Interviewer: The target is flavodoxin from Parasutterella excrementihominis, with this sequence: MNRCRFNLSMLTLSLGSTACIGSANSFSEDGVVLFYSWGGHTRKIAGALSTLYRIPMVEICSVFVFPEDPYETASLSRSQRARNEYSDTFTVPKEFNIAAYKNIWIGAPVWNGRLPTPVRSFLNETPLVGKELYVFSSYQGSGSEGFLEELKSLAPKSVTRKSFFHIESRPLLINELSGWIIRR

The starting minibinder is: MSEEERRERERERLEEELERAAEEFRELQEKYRGKLGSPEFRKAYRRFKRAYRRLYREYREAA

Predicted complex (target, then binder):
């Protein structure tokens, strides 16, 4: 189900049951899972990360409602990119303040070998100066290089520490995420 | 009225305007279901984006 809230009154905060792990990792004070999800696959990864690290999750929502048909959505996204129509296609909760976070788990599906247009719009409006990035994606098995190149070009004053590209058709296993447990 | 109260009222007003704009746009988008690539819709979308961007920046600056 591709459902994204259009209003600014919703703040999605997911805290897991693993309180002890959150303390050991020390991300709870300045970490956030920041994500866009169209079909729910990226949101599932974001939820798992939020639980494992006990950090909030913040959804980037598209104001433009992309169709459920993946071919139509891909066509529209490609057209938006070709016409440079990125700006103002997103919202985030009103309490979201990027300055509060240094460690950003940033996630999105791979669209047309690159970032989804709502995420590109977000990055154009939200500089990630001095941020440490941990990139995740749900994809079909290709396009990760172009995705990372575009993300780095739009967040040039950040540092990408790690990336995790999960193939949509596979179950998400906790041991695949265990290599992402980072101690500070 | 205090400065903090004035800022909060301005944020609430801008939030309401953003929510109304997004809902009106959602209705427009539904009207053009299947025609989201048409010149007519793209023109309306560009107008919406310009207005929405202005409101969104004002809202973030008021926070």
């Amino acid at each position: 189900m591709n459902r994204c809230r259009f209003n600014l009154s919703m703040l999605t905060l997911s805290l897991g049951s693993t309180a002890c792990i959150g303390s050991a990792n020390s991300f709870s004070e300045d970490g956030v899972v920041l994500f866009y999800s169209w079909g729910g696959h990226t949101r599932k990864i974001a939820g798992a990360l939020s639980t494992l690290y006990r950090i909030p999750m913040v959804e980037i929502c598209s104001v433009f409602v992309f169709p459920e048909d993946p071919y139509e959505t891909a066509s529209l996204s490609r057209s938006q990119r070709a016409r440079n129509e990125y700006s103002d296609t997103f919202t985030v909760p009103k309490e979201f303040n990027i300055a509060a976070y240094k460690n950003i788990w940033i996630g999105a599906p791979v669209w047309n070998g690159r970032l989804p247009t709502p995420v590109r719009s977000f990055l154009n409006e939200t500089p990630l100066v001095g941020k440490e990035l941990y990139v995740f994606s749900s994809y079909q098995g290709s396009g990760s290089e172009g995705f990372l190149e575009e993300l780095k070009s739009l967040a040039p004053k950040s540092v990408t520490r790690k990336s995790f590209f999960h193939i949509e058709s596979r179950p998400l296993l906790i041991n695949e995420l265990s290599g992402w447990i980072i101690r500070r | 009225m205090s400065e903090e109260e004035r800022r909060e009222r301005e944020r609430e007003r801008l939030e309401e305007e953003l929510e109304r704009a997004a809902e009106e746009f959602r209705e427009l988008q539904e009207k053009y279901r299947g025609k989201l690539g048409s010149p007519e819709f793209r023109k309306a979308y560009r107008r919406f984006k310009r207005a929405y961007r202005r409101l969104y920046r004002e809202y973030r600056e008021a926070a």

Designer: All structures and binding effects here are predicted by computation, not measured in a laboratory.

Interviewer: The first mutant is Arg26Phe+Tyr52Phe. The binder's Arg26, in helix 1, rests on target Phe6, and its Tyr52, in helix 2, on target Val63. What happens?

Designer: The modelled interface deteriorates sharply. No reliable pose emerges, and either edit could be responsible. The starting design remains the current lead.

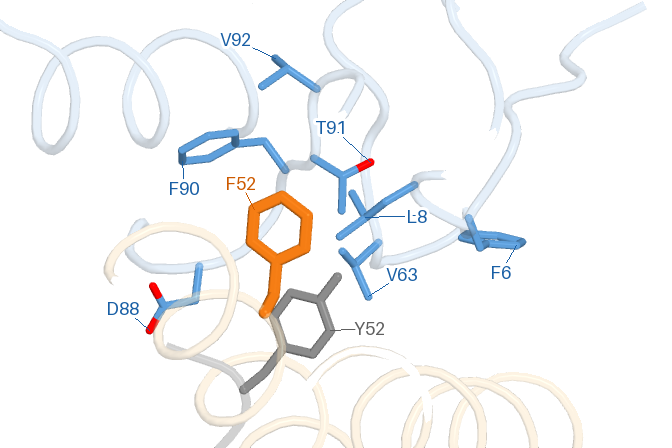
Tyr52Phe overlaid on the earlier pose near target Val63 and Phe90, with the old side chain gray, the new one orange and target residues blue. In every panel, a dashed line is a polar contact in that particular model; the text follows the consensus of the predictions, so the two can differ.

Interviewer: What about Tyr56Phe? This helix 2 tyrosine lies against target Phe90.

Designer: The modelled interface deteriorates, and the binder's placement becomes uncertain. Only a hydroxyl is removed, so that group probably matters, though the ring contact alone doesn't explain why.

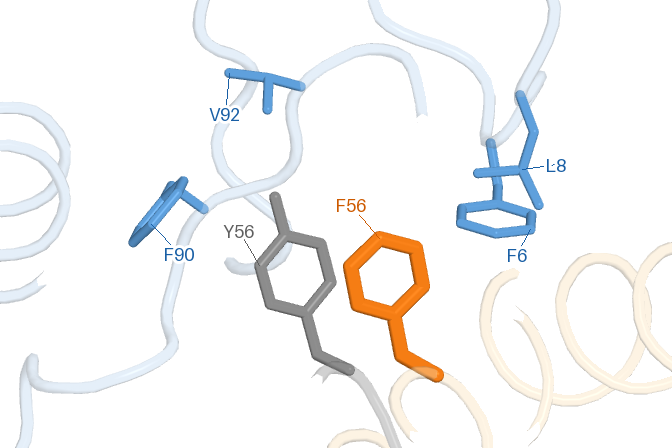
Tyr56Phe with target Phe6, Leu8, Phe90 and Val92.

Interviewer: Next is Glu15Arg+Glu19Gln+Phe41Leu. In helix 1, Glu15 touches target Leu8 and forms a salt bridge with target Lys94, while Glu19 has no steady partner. Phe41, in helix 2, meets target Phe64.

Designer: There is a large deterioration in the modelled interface, with no trustworthy pose. Losing the salt bridge or the aromatic pairing could hurt, but this mutant cannot separate the edits.

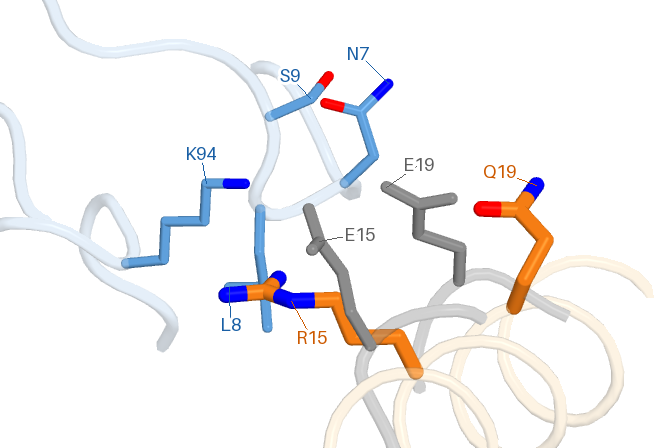
Glu15Arg and Glu19Gln overlaid on the earlier pose beside target Leu8 and Lys94.

Interviewer: How does Tyr52His fare, changing only the ring that sits on target Val63?

Designer: The modelled interface deteriorates severely, leaving no dependable pose. Histidine is smaller and more polar, and probably covers the valine's methyl groups poorly.

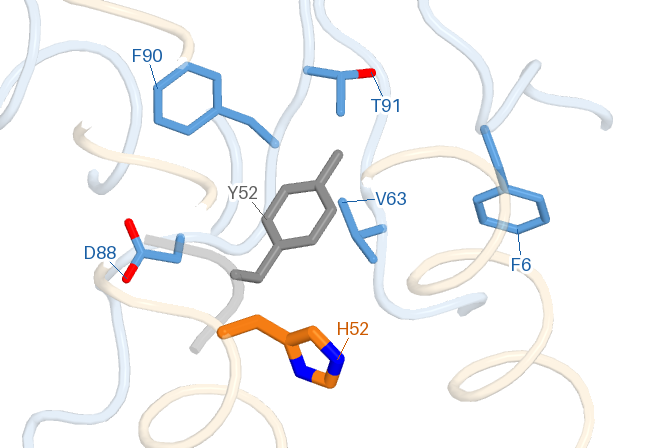
Tyr52His overlaid on the earlier pose near target Val63, Asp88 and Phe90.

Interviewer: And Glu19Leu+Tyr52Gln+Arg53Leu? Glu19 has no regular contact, Tyr52 covers target Val63, and Arg53, in helix 2, touches target Asp88 and pairs with target Glu125.

Designer: Here the modelled interface deteriorates greatly, and the binder finds no clear position. A polar side chain at 52 may be unsuitable, as histidine suggests, but the leucines could contribute, especially as one removes a salt bridge. The starting design still leads.

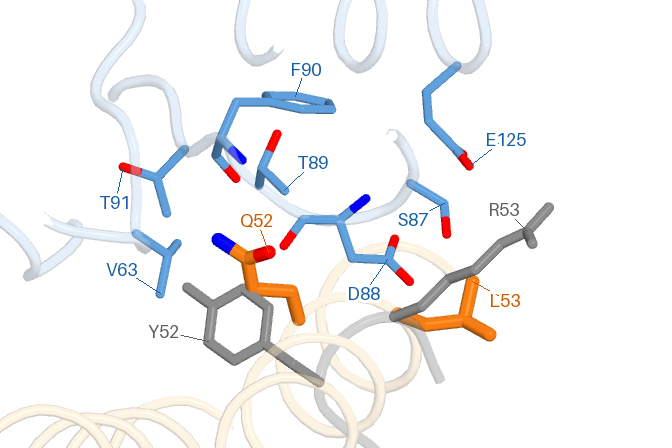
Tyr52Gln and Arg53Leu overlaid on the earlier pose near target Val63, Asp88 and Glu125.

Interviewer: Consider Glu15Arg+Ala22Ile, both in helix 1. Glu15 contacts target Leu8 and Lys94, and Ala22 touches target Phe6.

Designer: The modelled interface improves, and this becomes the current lead. Ile22 now sits on target Val63. Arg15 lies against target Lys94, putting like charges together where the salt bridge was. The binder's Tyr52 gains a hydrogen bond to the backbone of target Phe90, while its Tyr59 loses its packing on target Lys94. Isoleucine's larger nonpolar surface may outweigh the repulsion, although neither edit is isolated. The Glu15 salt bridge is evidently dispensable in this combination.

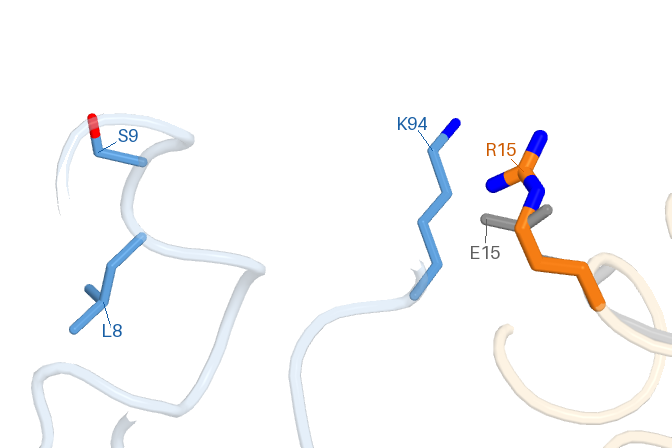
Glu15Arg beside target Leu8, Ser9 and Lys94.

Interviewer: On that lead, what does Phe41Tyr do to the ring facing target Phe64?

Designer: It makes the modelled interface deteriorate sharply, with no credible pose. The added hydroxyl may be crowded, or buried without a partner. Leucine here also belongs to a mutant that loses ground, so the site may favor phenylalanine's particular shape.

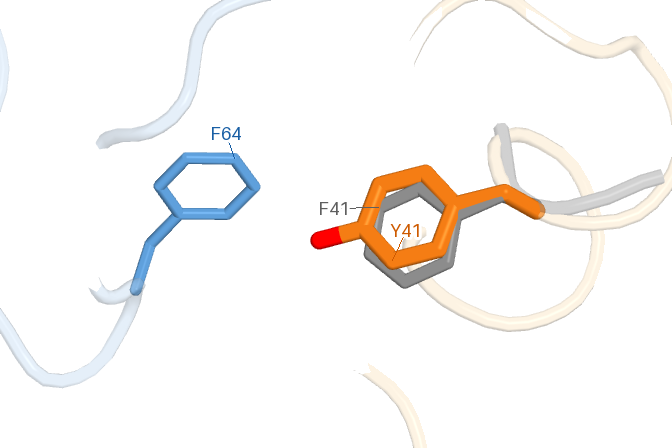
Phe41Tyr overlaid on the earlier pose next to target Phe64.

Interviewer: Then Arg42Lys, in helix 2. In the current lead, the arginine lies near target Arg83 and forms a salt bridge with target Glu85.

Designer: The modelled interface deteriorates. Lys42 remains near the positive Arg83 but loses the bridge. Arginine's longer reach and broader charged group probably let it engage the glutamate, offsetting the repulsion.

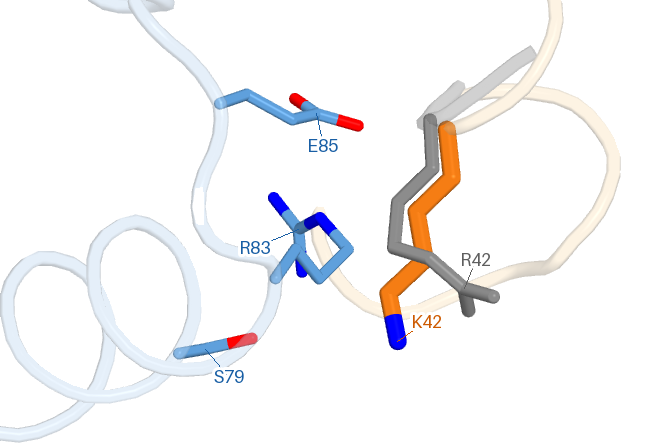
Arg42Lys with target Ser79, Arg83 and Glu85.

Interviewer: What of Glu23Phe+Gly34Arg+Lys49Asn? Glu23, in helix 1, has no stable contact, and Gly34, in the connecting loop, grazes target Glu72. Lys49, in helix 2, hydrogen-bonds to the backbone of target Tyr86 and leans on target Thr89.

Designer: A large deterioration of the modelled interface follows, and the pose is unresolved. Asparagine may be too short to replace lysine, or the loop may need glycine's flexibility. The effects can't be told apart.

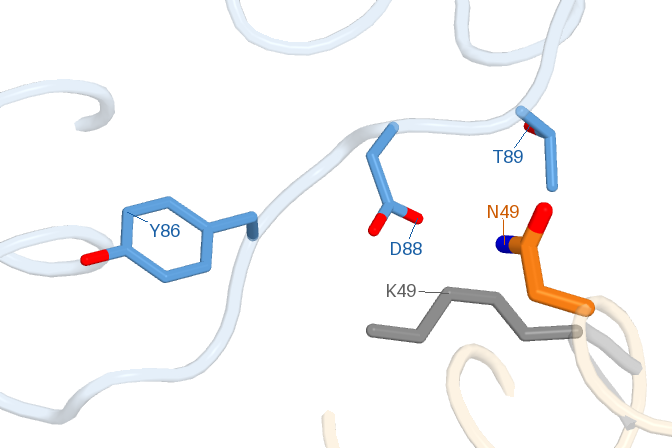
Lys49Asn overlaid on the earlier pose near target Tyr86, Asp88 and Thr89.

Interviewer: Take Tyr45Leu. This helix 2 tyrosine touches target Phe64 and Ser87, and hydrogen-bonds to target Thr89 and the backbone of target Asp88.

Designer: The modelled interface deteriorates heavily, without a convincing pose. Tyrosine seems to do double duty, with its ring on the phenylalanine and its hydroxyl in a polar loop. Leucine offers neither the ring nor the hydroxyl.

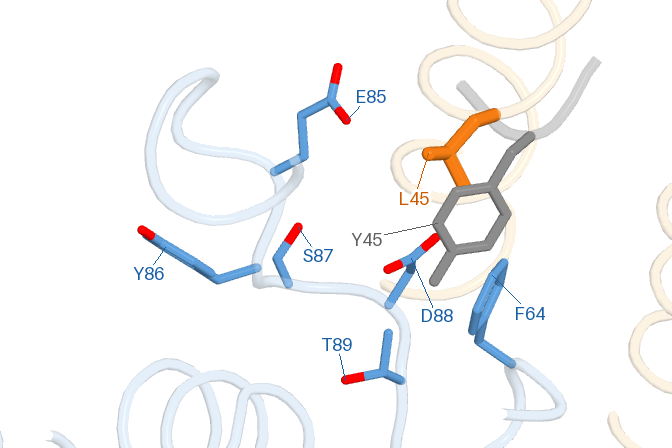
Tyr45Leu with target Phe64, Ser87, Asp88 and Thr89.

Interviewer: How about Gln29Ile+Arg57His? Gln29, in helix 1, lies on target Phe64 and Val65 and hydrogen-bonds to the latter's backbone. Arg57, in helix 2, forms a salt bridge with target Glu125.

Designer: The modelled interface deteriorates markedly, and no pose is secure. Isoleucine's side chain cannot hydrogen-bond, and histidine is shorter than arginine and mostly uncharged. Either loss might account for it.

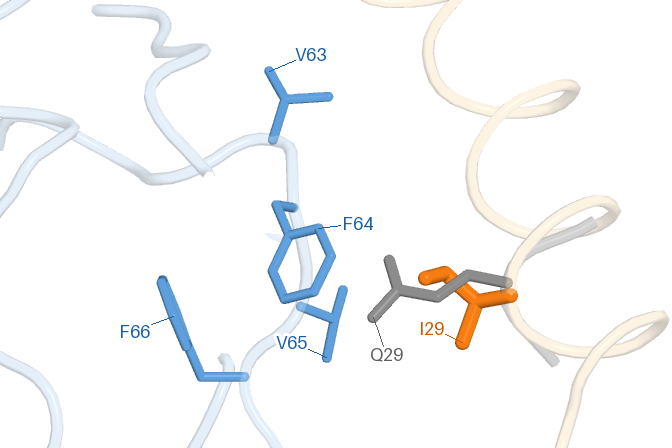
Gln29Ile overlaid on the earlier pose beside target Val63, Phe64 and Val65.

Interviewer: Now Arg26Trp. In the current lead, this arginine rests on target Val65.

Designer: The modelled interface improves, making this the current lead. Trp26 keeps Val65, reaches target Asn2 and Arg5, and hydrogen-bonds to the backbone of target Val63. The indole probably helps by combining a broad face with an NH donor, which phenylalanine lacks. Elsewhere, the binder's Glu23 pairs with target Arg5 and its Tyr45 bonds to target Ser87, while its Arg11 approaches the like-charged target Lys94. Binder Tyr56 leaves target Phe90, and binder Arg57 loses its bridge to target Glu125.

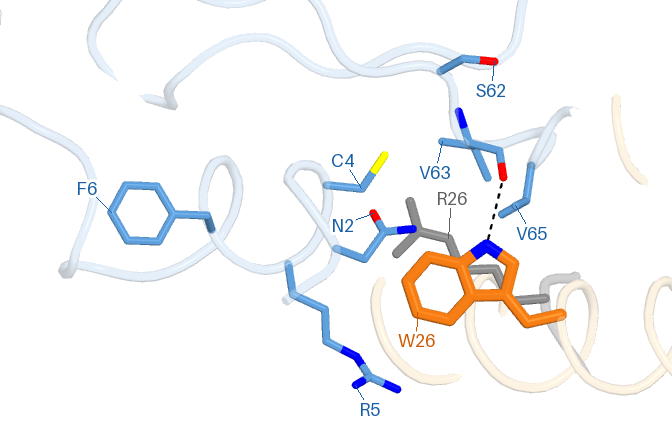
Arg26Trp with target Asn2, Arg5, Val63 and Val65.

Interviewer: Next comes Gly37Gln+Tyr52Phe+Arg60Met. Gly37, in the loop, just brushes target Leu76. Tyr52 touches target Val63 and Thr89 and bonds to the backbone of target Phe90. Arg60, in helix 2, bonds to the backbone of target Pro93, Lys94 and Phe96.

Designer: With these, the modelled interface improves, and the mutant takes over as the current lead. Gln37 hydrogen-bonds to target Ser75 and lies on Leu76. Phe52 contacts target Val63, Thr89 and Thr91. Met60 rests against target Lys94, which now hydrogen-bonds to the binder's backbone at Tyr59, Met60 and Ala62, and binder Arg11 no longer crowds its charge.

Glutamine adds contacts that glycine cannot, and methionine removes a positive charge beside the lysine. Both plausibly help, but no edit can be credited alone. The hydroxyl at 52 is dispensable here, so the first mutant's setback may reflect Arg26Phe or the different background.

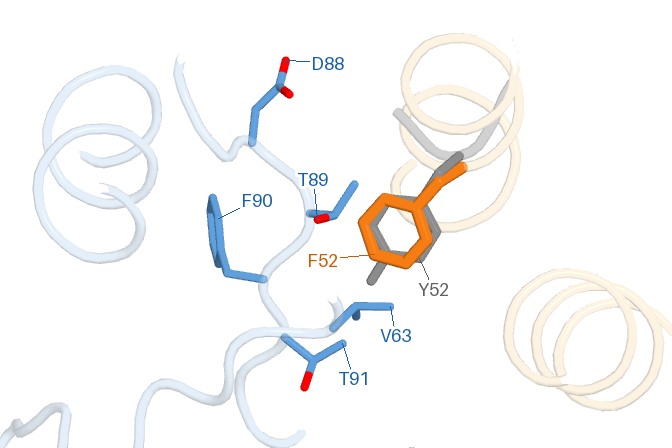
Tyr52Phe with target Val63, Thr89, Phe90 and Thr91.

Interviewer: What does Arg11Ile do? This helix 1 arginine has only a glancing contact with target Lys94.

Designer: The modelled interface is essentially unchanged, so the edit isn't kept. Ile11 does settle against the lysine, but this contact is probably too peripheral to matter.

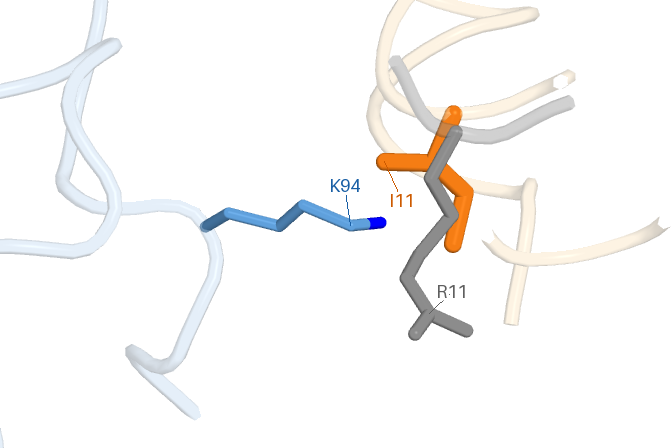
Arg11Ile beside target Lys94.

Interviewer: And Gln29Glu+Phe48Asp? Gln29 still touches target Phe64 and Val65, with its bond to the Val65 backbone. Phe48, in helix 2, covers target Val63 and Thr89.

Designer: The modelled interface deteriorates steeply, and no reliable pose remains. Both edits put negative charge against a largely nonpolar patch, where shedding water is likely to be costly. Glutamate also lacks glutamine's hydrogen-bond donor. Their separate shares are unknown.

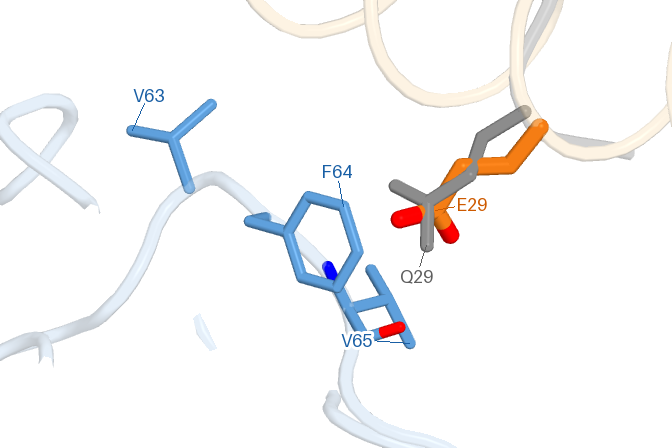
Gln29Glu overlaid on the earlier pose near target Val63, Phe64 and Val65.

Interviewer: What about Ile22Ala+Phe25Asn+Tyr59Lys? In helix 1, Ile22 touches target Val63, and Phe25 touches target Val63 and Phe64. Tyr59, in helix 2, lies on target Lys94 and bonds to it through its own backbone.

Designer: The deterioration in the modelled interface is large, with the binder's position left uncertain. The helix 1 edits strip away nonpolar cover, and the lysine brings positive charge toward target Lys94. Any of these could contribute.

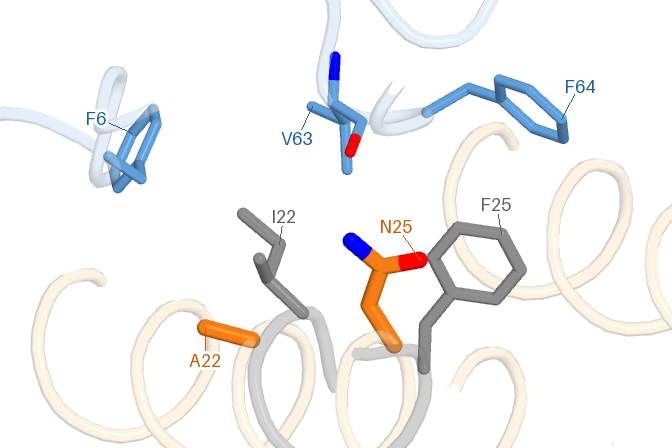
Phe25Asn and Ile22Ala overlaid on the earlier pose near target Phe6, Val63 and Phe64.

Interviewer: How does Tyr56Phe fare on the current lead? The tyrosine now touches target Thr91 and hydrogen-bonds to the backbone of target Val92.

Designer: The modelled interface deteriorates sharply. Phe56 holds no steady contact, and binder Tyr59 loses its backbone bond to target Lys94. The hydroxyl probably anchors this end of helix 2, which fits the same edit's result on the starting design.

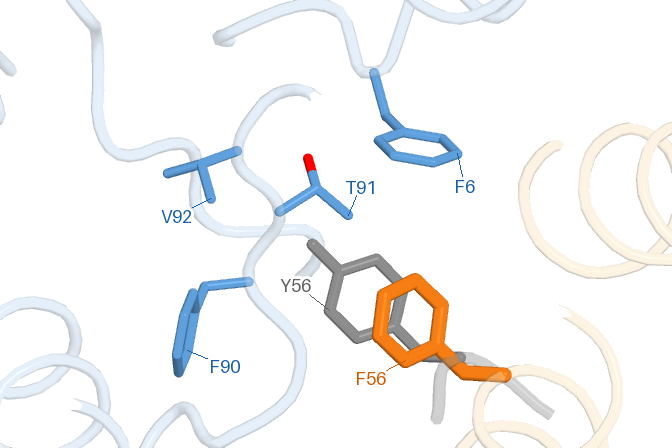
Tyr56Phe with target Phe90, Thr91 and Val92.

Interviewer: Which design is best overall?

Designer: The one carrying Glu15Arg+Ala22Ile+Arg26Trp+Gly37Gln+Tyr52Phe+Arg60Met. Its modelled interface improves greatly on the start and is predicted with confidence. Its sequence is: MSEEERRERERERLREELERAIEEFWELQEKYRGKLQSPEFRKAYRRFKRAFRRLYREYMEAA

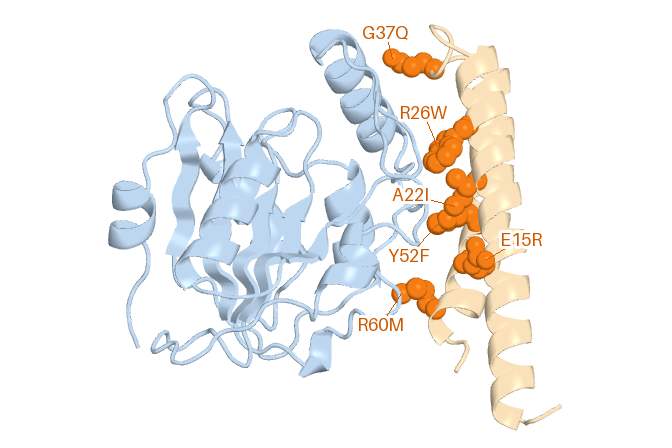
The whole final complex, with the target pale blue, the binder pale orange and side chains that differ from the start as orange spheres.

Interviewer: So what does this target want from a binder?

Designer: The predictions favor nonpolar cover over target Val63 and Phe64, supplied by the binder's Ile22, Phe25, Phe41, Phe48 and Phe52. Around that patch, they favor side chains that both pack and hydrogen-bond: Trp26 and Gln29 to the target backbone at Val63 and Val65, Tyr45 to target Thr89, and Tyr56 to the backbone of target Val92. Single edits give the firmest support for Trp26, Phe41, Tyr45 and Tyr56, and for Arg42 reaching target Glu85.

Less certainly, they favor Gln37 beside target Ser75 and Leu76, Lys49 reaching the backbone of target Tyr86, and uncharged residues at binder positions 59 and 60 beside target Lys94. They disfavor small polar or charged replacements over the nonpolar patch, and even modest swaps such as adding a hydroxyl at binder position 41, removing one at 56 or exchanging arginine for lysine at 42.